# Reading a nanobody interface on an acyl carrier protein

A methionine juts from a helix of this target, a putative acyl carrier protein from Bacillota, in a greasy patch bordered by acidic side chains. The binder is a 123-residue nanobody. All structures here are computed, so every effect on binding is a prediction rather than a measurement.

Target: MENKEKVREIVEEIVEMEDFADDAKFIELFEFDSMLILELVSQLERTFNIVIPEEEYPNLQSLNDIYRVIDQQLSA

Starting nanobody: QVQLVESGGGLAQAGGSLRLSCAASGRIPDNQIIAWFRQPPGKEREFVAAGLWDRTYAYYADSVKGRFTISRDNAKNTVYLQMNSLKPEDTAVYYCAADSGTRRSARRRFDYWGQGTQVTVSS

Predicted complex (target, then binder):
């Protein structure tokens, strides 16, 4: 739960939008491009002290996707 | 905290190639964003490409996608911009830049900039 709150805070700060559903696709909510992916990965790795595999970058398309990827790296 | 120095600019013919270098001094976090910008003569500085310091994943402006590629040499603490199929429109001073490495408040910001290297592409 705390990790999901941190993830949401990071995403909301980057996109300047809040109150979107965990399963909402970012491309449907706001302008979503590879630069946003870079910002997400940079902030997530620093916050959780993890390394996100590059193959996951295209998969970071909703909060649920990010929760899954973060949980995988923390559970290693 | 980081100093960036570009090199590798010069004169090329249209259709040719150049490789720019962005050498960093000081410690670079692996997940710091590194970007390339350019300023054509008489125009505003514009985005070219960005990636993370130690990764191959990158974002490219539409005008250079498929022609330019970011790469790295960790032993030399250097990021490269490989520029292929050069066009006269690619003529510009090219800059590398890095973000602050801190948590963002929702805006893209680059705090560290190199001095620039001139690229000139003749027809």
């Amino acid at each position: 739960m705390e990790n999901k709150e941190k993830v949401r805070e990071i995403v909301e700060e980057i996109v300047e939008m809040e109150d979107f559903a965990d399963d909402a696709k970012f491309i449907e909510l706001f302008e979503f491009d590879s630069m946003l992916i870079l910002e997400l990965v940079s902030q997530l790795e620093r916050t959780f002290n993890i390394v996100i595999p590059e193959e996951e970058y295209p998969n970071l398309q909703s909060l649920n996707d990010i929760y899954r990827v973060i949980d995988q790296q923390l559970s290693a | 905290q980081v100093q960036l120095v570009e090199s590798g600019g010069g004169l090329a013919q249209a259709g040719g190639s150049l490789r720019l270098s962005c050498a960093a001094s000081g410690r670079i976090p692996d997940n710091q964003i590194i970007a390339w910008f350019r300023q054509p003569p008489g125009k505003e500085r514009e985005f070219v490409a960005a990636g993370l310091w130690d990764r191959t994943y990158a974002y490219y402006a539409d005008s250079v996608k498929g022609r330019f590629t970011i790469s790295r040499d960790n032993a030399k603490n250097t990021v490269y911009l490989q520029m292929n199929s050069l066009k006269p429109e690619d003529t510009a001073v090219y800059y590398c830049a890095a973000d602050s490495g801190t948590r963002r408040s929702a805006r893209r910001r680059f705090d560290y900039w190199g001095q620039g290297t001139q690229v000139t592409v003749s027809s």

Numbering runs sequentially along each chain, not by an antibody scheme. Substitutions are always in the binder. Each mutant is built from and compared with the reference, the best design so far.

## Mutant 1

Binder Asn31 in CDR1 hydrogen-bonds to target Ser42, Glu45 and Arg46. In CDR3, Arg107 grazes target Glu16, and Arg108 pairs with Asp33 beside Met35. What do N31L, R107T and R108Y do?

Prediction: Binding is reduced, and no reliable pose emerges. Leucine's side chain cannot hydrogen-bond, which may contribute.

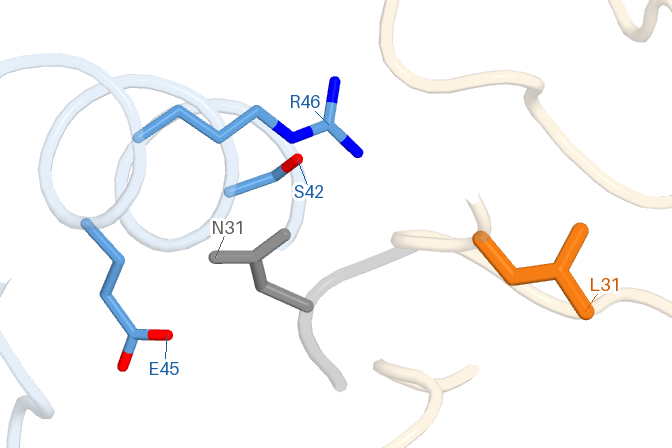
N31L (old side chain gray, new orange) is overlaid on the earlier pose near target Ser42, Glu45 and Arg46 (blue). Only one of the repeated predictions is pictured each time, with dashes for its possible hydrogen bonds; the text goes by what most predictions agree on, which may be fewer bonds.

## Mutant 2

In CDR3, Gly101's backbone bonds to target Arg46, while Arg104 and Ser105 brush Glu13. What follows from G101A, R104K and S105W?

Prediction: Binding is essentially unchanged. Ala101 keeps the backbone bond and Trp105 finds no lasting partner, so its bulk apparently goes unused.

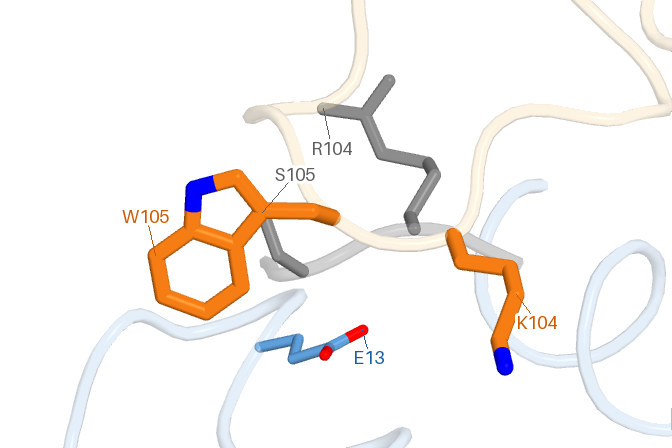
R104K and S105W appear near target Glu13.

## Mutant 3

Arg104 skims target Glu13 and Gln43, and Ala106 has no consistent contact. How do R104K and A106R fare?

Prediction: The modelled interaction stays about level. Arg106 rests against target Glu16 without forming a salt bridge.

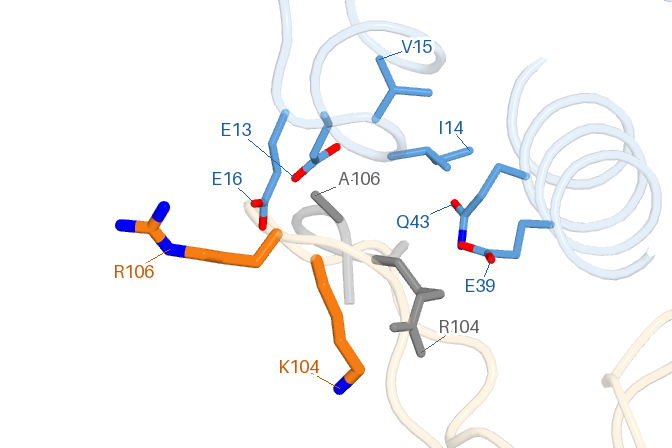
A106R and R104K are shown with target Glu13, Ile14, Glu16 and Glu39.

## Mutant 4

Arg103 forms salt bridges with target Glu9 and Glu13, as Arg108 does with Asp33. What happens with R103T and R108Y?

Prediction: Binding is about the same. Those bridges vanish, while binder Arg107 gains a bond to target Glu31's backbone. The lost pairs seem dispensable, perhaps because water competes for them.

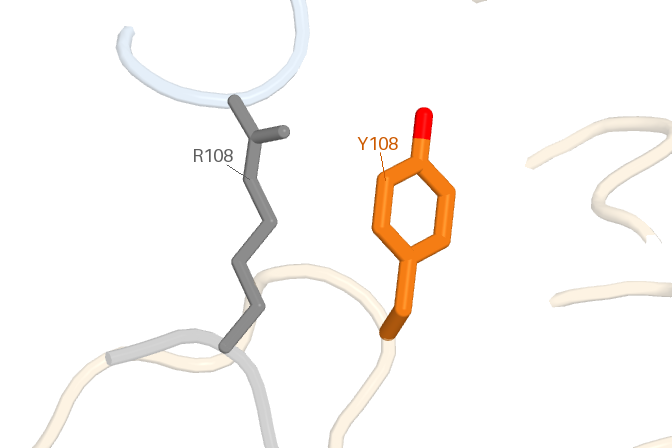
R108Y is shown with no target residue close enough to draw.

## Mutant 5

CDR3's Asp99 and Gly101 both engage target Arg46, by charge and backbone respectively. What about D99Y and G101Q?

Prediction: Binding holds steady. Tyr99 reaches target Met35 and Glu39, and Gln101 bonds to Arg46, plausibly an even trade.

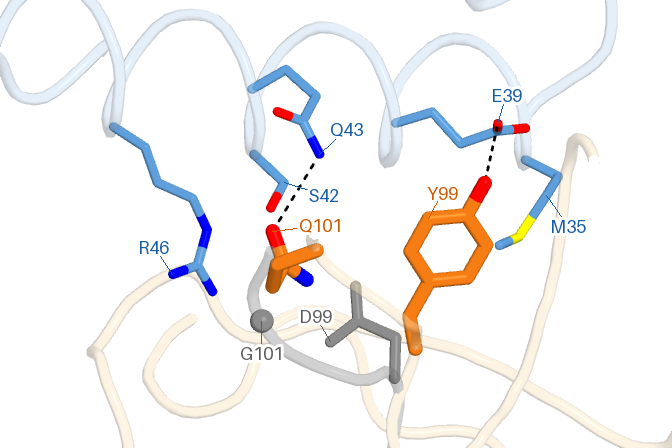
D99Y and G101Q face target Met35, Glu39 and Arg46.

## Mutant 6

In CDR2, Thr56 hydrogen-bonds to target Glu54, and Tyr59 lies against Ser34 and Met35. What do T56Y and Y59S do?

Prediction: Binding is greatly improved, and this becomes the reference. Tyr56 keeps the backbone bond to Glu54. Ser59 bonds to Ser34 and Met35's backbone, while binder Phe47 and Ala50 now meet Met35. The small serine probably lets the methionine settle in, though neither substitution is tested alone.

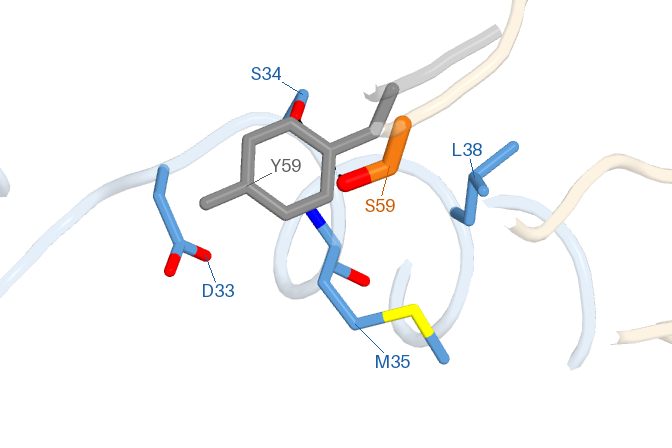
Y59S sits beside target Ser34 and Met35.

## Mutant 7

CDR2's Arg55 pairs with target Glu45 and bonds to target Tyr57. Ser59 holds Ser34 and Met35, and Arg104 is peripheral. How do R55G, S59F and R104K fare?

Prediction: The mutant falls far behind, without a trustworthy pose. Glycine cannot form the salt bridge, and phenylalanine may crowd Met35 again.

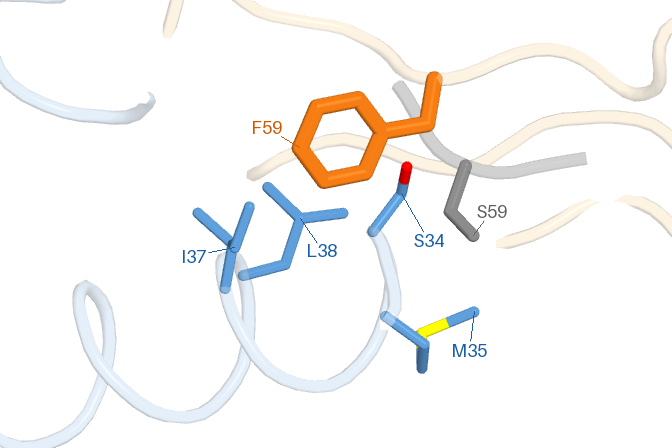
S59F is shown with target Ser34, Met35 and Leu38.

## Mutant 8

Binder Tyr57 covers target Ser34, Ile37, Leu38 and Tyr57. Ser100 lacks a regular partner, and Arg104 grazes Glu13. What follows from Y57A, S100G and R104K?

Prediction: The modelled interaction gets weaker. Ala57 retains a backbone bond to target Glu54 but leaves Ser34, Ile37 and Leu38, suggesting that the ring's coverage matters.

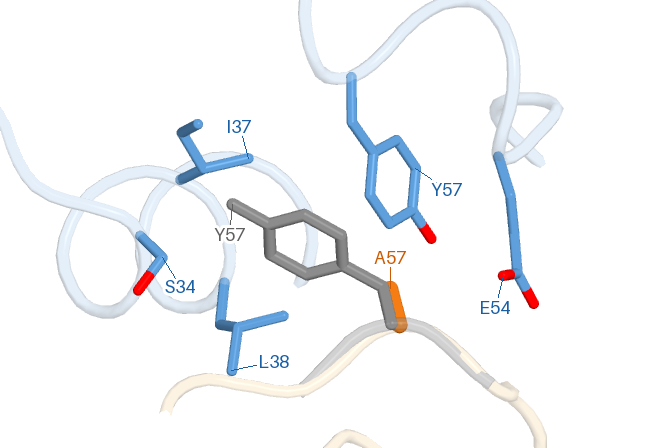
Y57A appears with target Ile37, Leu38 and Tyr57.

## Mutant 9

Asn31 bonds to target Ser42, Glu45 and Arg46, Gln32 brushes Arg46, and CDR2's Leu52 touches Leu38 and Val41. What about N31F, Q32M and L52V?

Prediction: Binding is sharply reduced, and the pose is uncertain. Phenylalanine probably suits the polar site poorly, and valine may fall short of the hydrophobic patch.

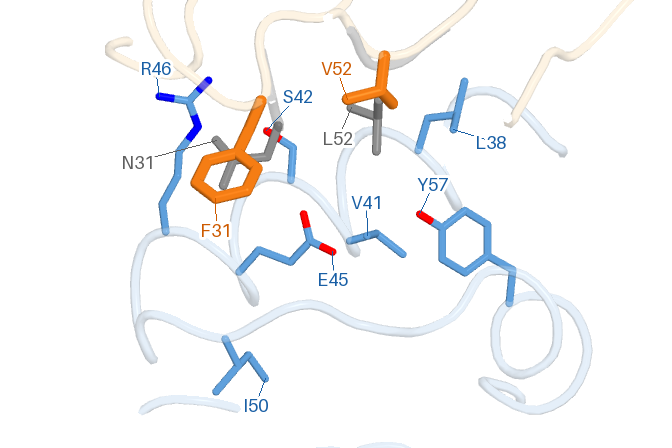
N31F and L52V are shown with target Leu38, Val41, Glu45 and Arg46.

## Mutant 10

Arg55 engages target Glu45 and Tyr57, Ser59 bonds to Ser34 and Met35, and Ser105 skims Glu13 and Glu16. What do R55K, S59N and S105G do?

Prediction: The mutant binds far worse in the model. Lys55 keeps the salt bridge but loses the hydrogen bond to target Tyr57, and Asn59 misses Met35's backbone. Binder Asn31 also loses its Glu45 bond. Shape seems to matter beyond charge and polarity.

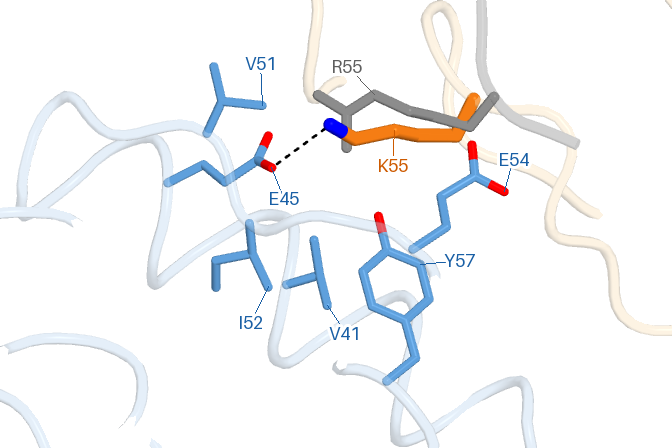
R55K lies near target Glu45, Glu54 and Tyr57.

## Mutant 11

CDR1's Ile33 touches target Met35, Glu39 and Ser42. Arg107 grazes Ile14 and Glu39, and Arg108 contacts Met35 and Glu39. How do I33Y, R107Y and R108Y fare?

Prediction: Binding is strongly impaired. Tyr33 touches target Met35 and Leu38, Tyr107 reaches Asp33 and Met35, and Tyr108 disengages. Binder Ala50 leaves Met35 and Asn31 loses its Glu45 bond, so the rings may disturb the fit.

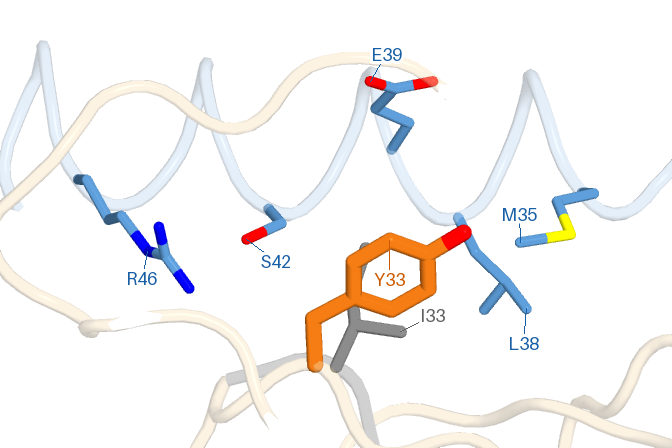
I33Y is shown with target Met35, Leu38, Glu39 and Ser42.

## Mutant 12

Ile33 meets target Met35, Glu39 and Ser42, while Arg104 brushes Glu13 and Ala106 brushes Glu39. What happens with I33L, R104K and A106R?

Prediction: Binding is improved, giving a new reference. Leu33 contacts target Met35, Leu38 and Glu39. Arg106 lies along Ile14 and Leu36, bonds to the backbones of Ile14 and Glu31, and pairs with Asp33 and Glu39. The same CDR3 pair makes no difference in mutant 3, so any benefit from it probably depends on Leu33 or the revised CDR2.

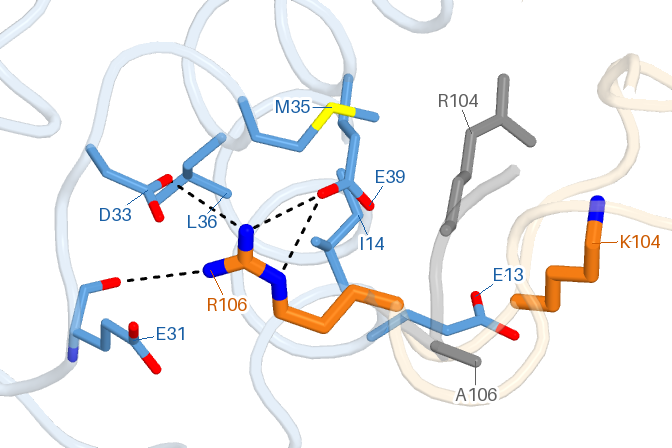
A106R and R104K appear with target Ile14, Asp33, Leu36 and Glu39.

## Mutant 13

Ala50 touches target Met35, Gly101's backbone bonds to Gln43, and Arg106 bridges Asp33 and Glu39. What follows from A50T, G101S and R106Y?

Prediction: The modelled interaction gets much weaker. Thr50 still meets Met35, but binder Leu33 no longer does. Ser101 loses the Gln43 bond and Tyr106 merely grazes Glu13, likely leaving CDR3 poorly anchored.

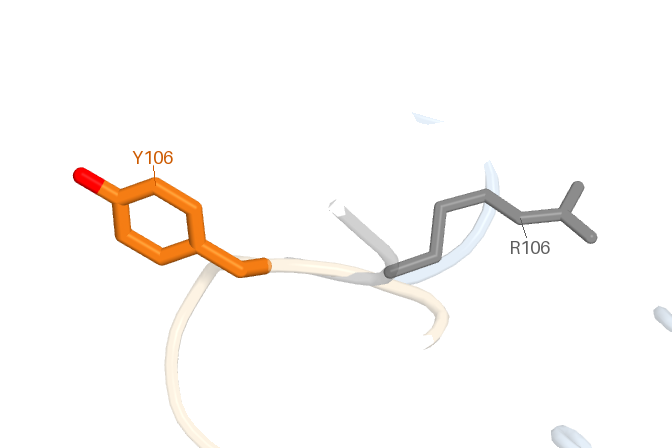
R106Y is shown with no target residue within drawing range.

## Mutant 14

CDR1's Asp30 has no lasting contact, Thr102 skims target Gln43, and Arg103 pairs with Glu9 and Glu13. What about D30G, T102G and R103T?

Prediction: Binding is effectively unchanged. Thr103 rests against Glu13, and Gly102 takes over the backbone bond to Gln43. Arg103's charge again looks optional.

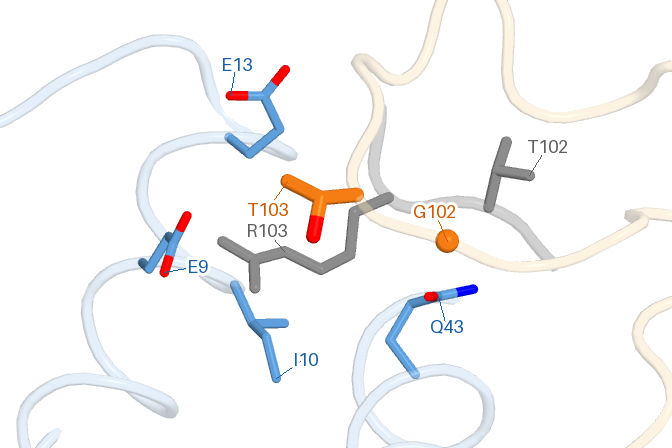
R103T and T102G face target Glu9, Glu13 and Gln43.

## Mutant 15

Asn31 bonds to target Ser42 and Glu45, and Ala50 touches Met35. What do N31R and A50I do?

Prediction: The mutant comes out far behind. Arg31 gains a salt bridge to Glu45 and Ile50 reaches Leu38, but binder Leu33 leaves Met35 and Leu52 leaves Val41. The larger side chains may push their neighbours off the target.

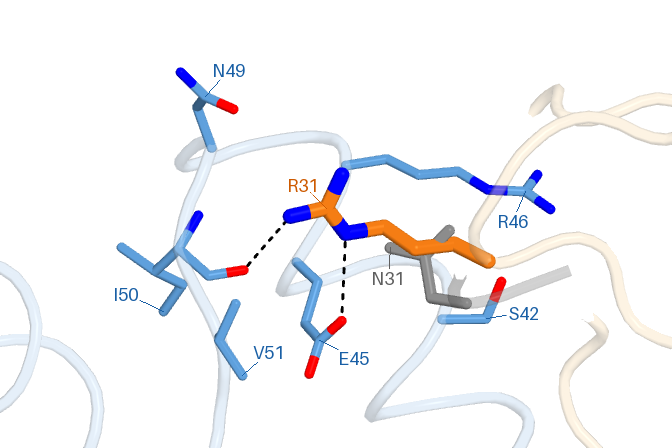
N31R is shown with target Ser42, Glu45, Arg46 and Ile50.

## Mutant 16

In CDR1, neither Ile28 nor Asp30 consistently touches the target. How do I28L and D30G fare?

Prediction: The mutant comes out ahead and becomes the reference. Neither new residue makes lasting contact, so contacts do not explain the gain. Loop shape or reduced negative charge might, though mutant 14 also carries D30G and stays level.

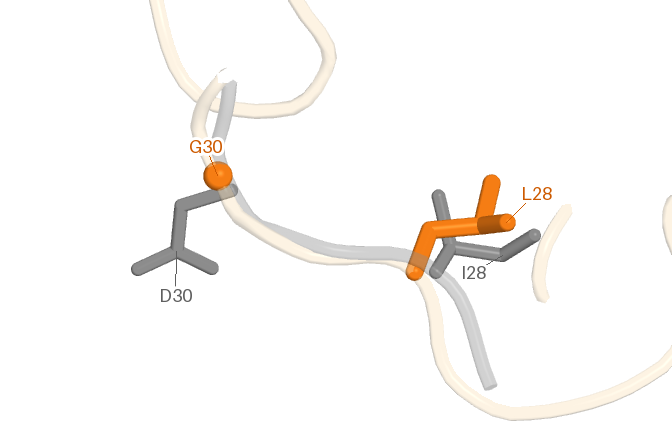
I28L and D30G appear with no target residue near enough to draw.

## Mutant 17

In CDR3, Ser105 bonds to target Glu16, Arg109 pairs with Glu39, and Phe110 touches Met35. What happens with S105V, R109Y and F110W?

Prediction: Binding is reduced. Trp110 stays on Met35, but Val105 and Tyr109 lose their acidic partners, and binder Arg106 loses its backbone bond to Ile14. The loop's polar network seems to loosen.

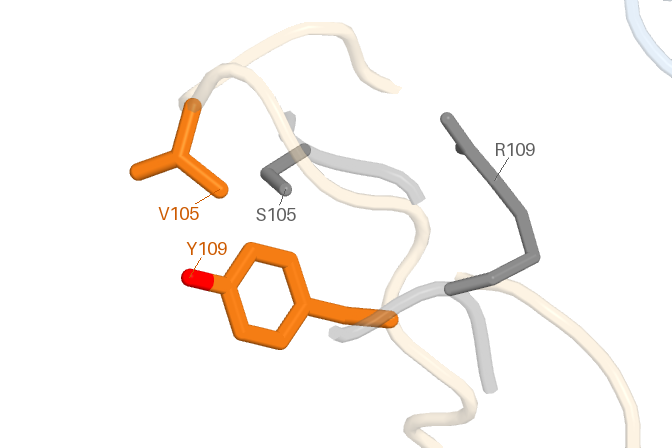
S105V and R109Y are shown without any target residue in range.

## The final design

Mutant 16 is the best overall, carrying I28L, D30G, I33L, T56Y, Y59S, R104K and A106R. It is predicted to bind far better than the start, with a confidently modelled interface.

Final nanobody: QVQLVESGGGLAQAGGSLRLSCAASGRLPGNQLIAWFRQPPGKEREFVAAGLWDRYYASYADSVKGRFTISRDNAKNTVYLQMNSLKPEDTAVYYCAADSGTRKSRRRRFDYWGQGTQVTVSS

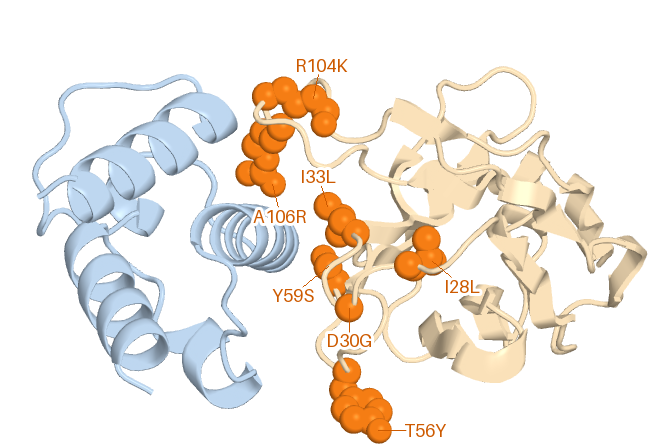
The final complex shows the target in pale blue, the binder in pale orange and changed side chains as orange spheres.

## What this target wants

Because substitutions come in groups, individual preferences are inferences. The predictions favor a snug pocket for target Met35, lined by binder Leu33, Phe47 and Phe110, with small residues at 50 and 59. Serine at 59 adds well-placed hydrogen bonds. Beside them, binder Leu52 and Tyr57 cover the hydrophobic patch around target Leu38.

Around this core, the predictions favor compact, polar Asn31 and positive Arg55 at target Glu45, CDR2 backbone bonds to Glu54, and Arg106 and Arg109 facing the acidic patch of Asp33 and Glu39. Binder positions 103 and 104 look tolerant.

They disfavor extra bulk at binder positions 31, 50 and 59, a ring at 33, trimming 55 or 57, and tyrosine replacing Arg106 or Arg109. A new contact seems worth little if it displaces those around Met35.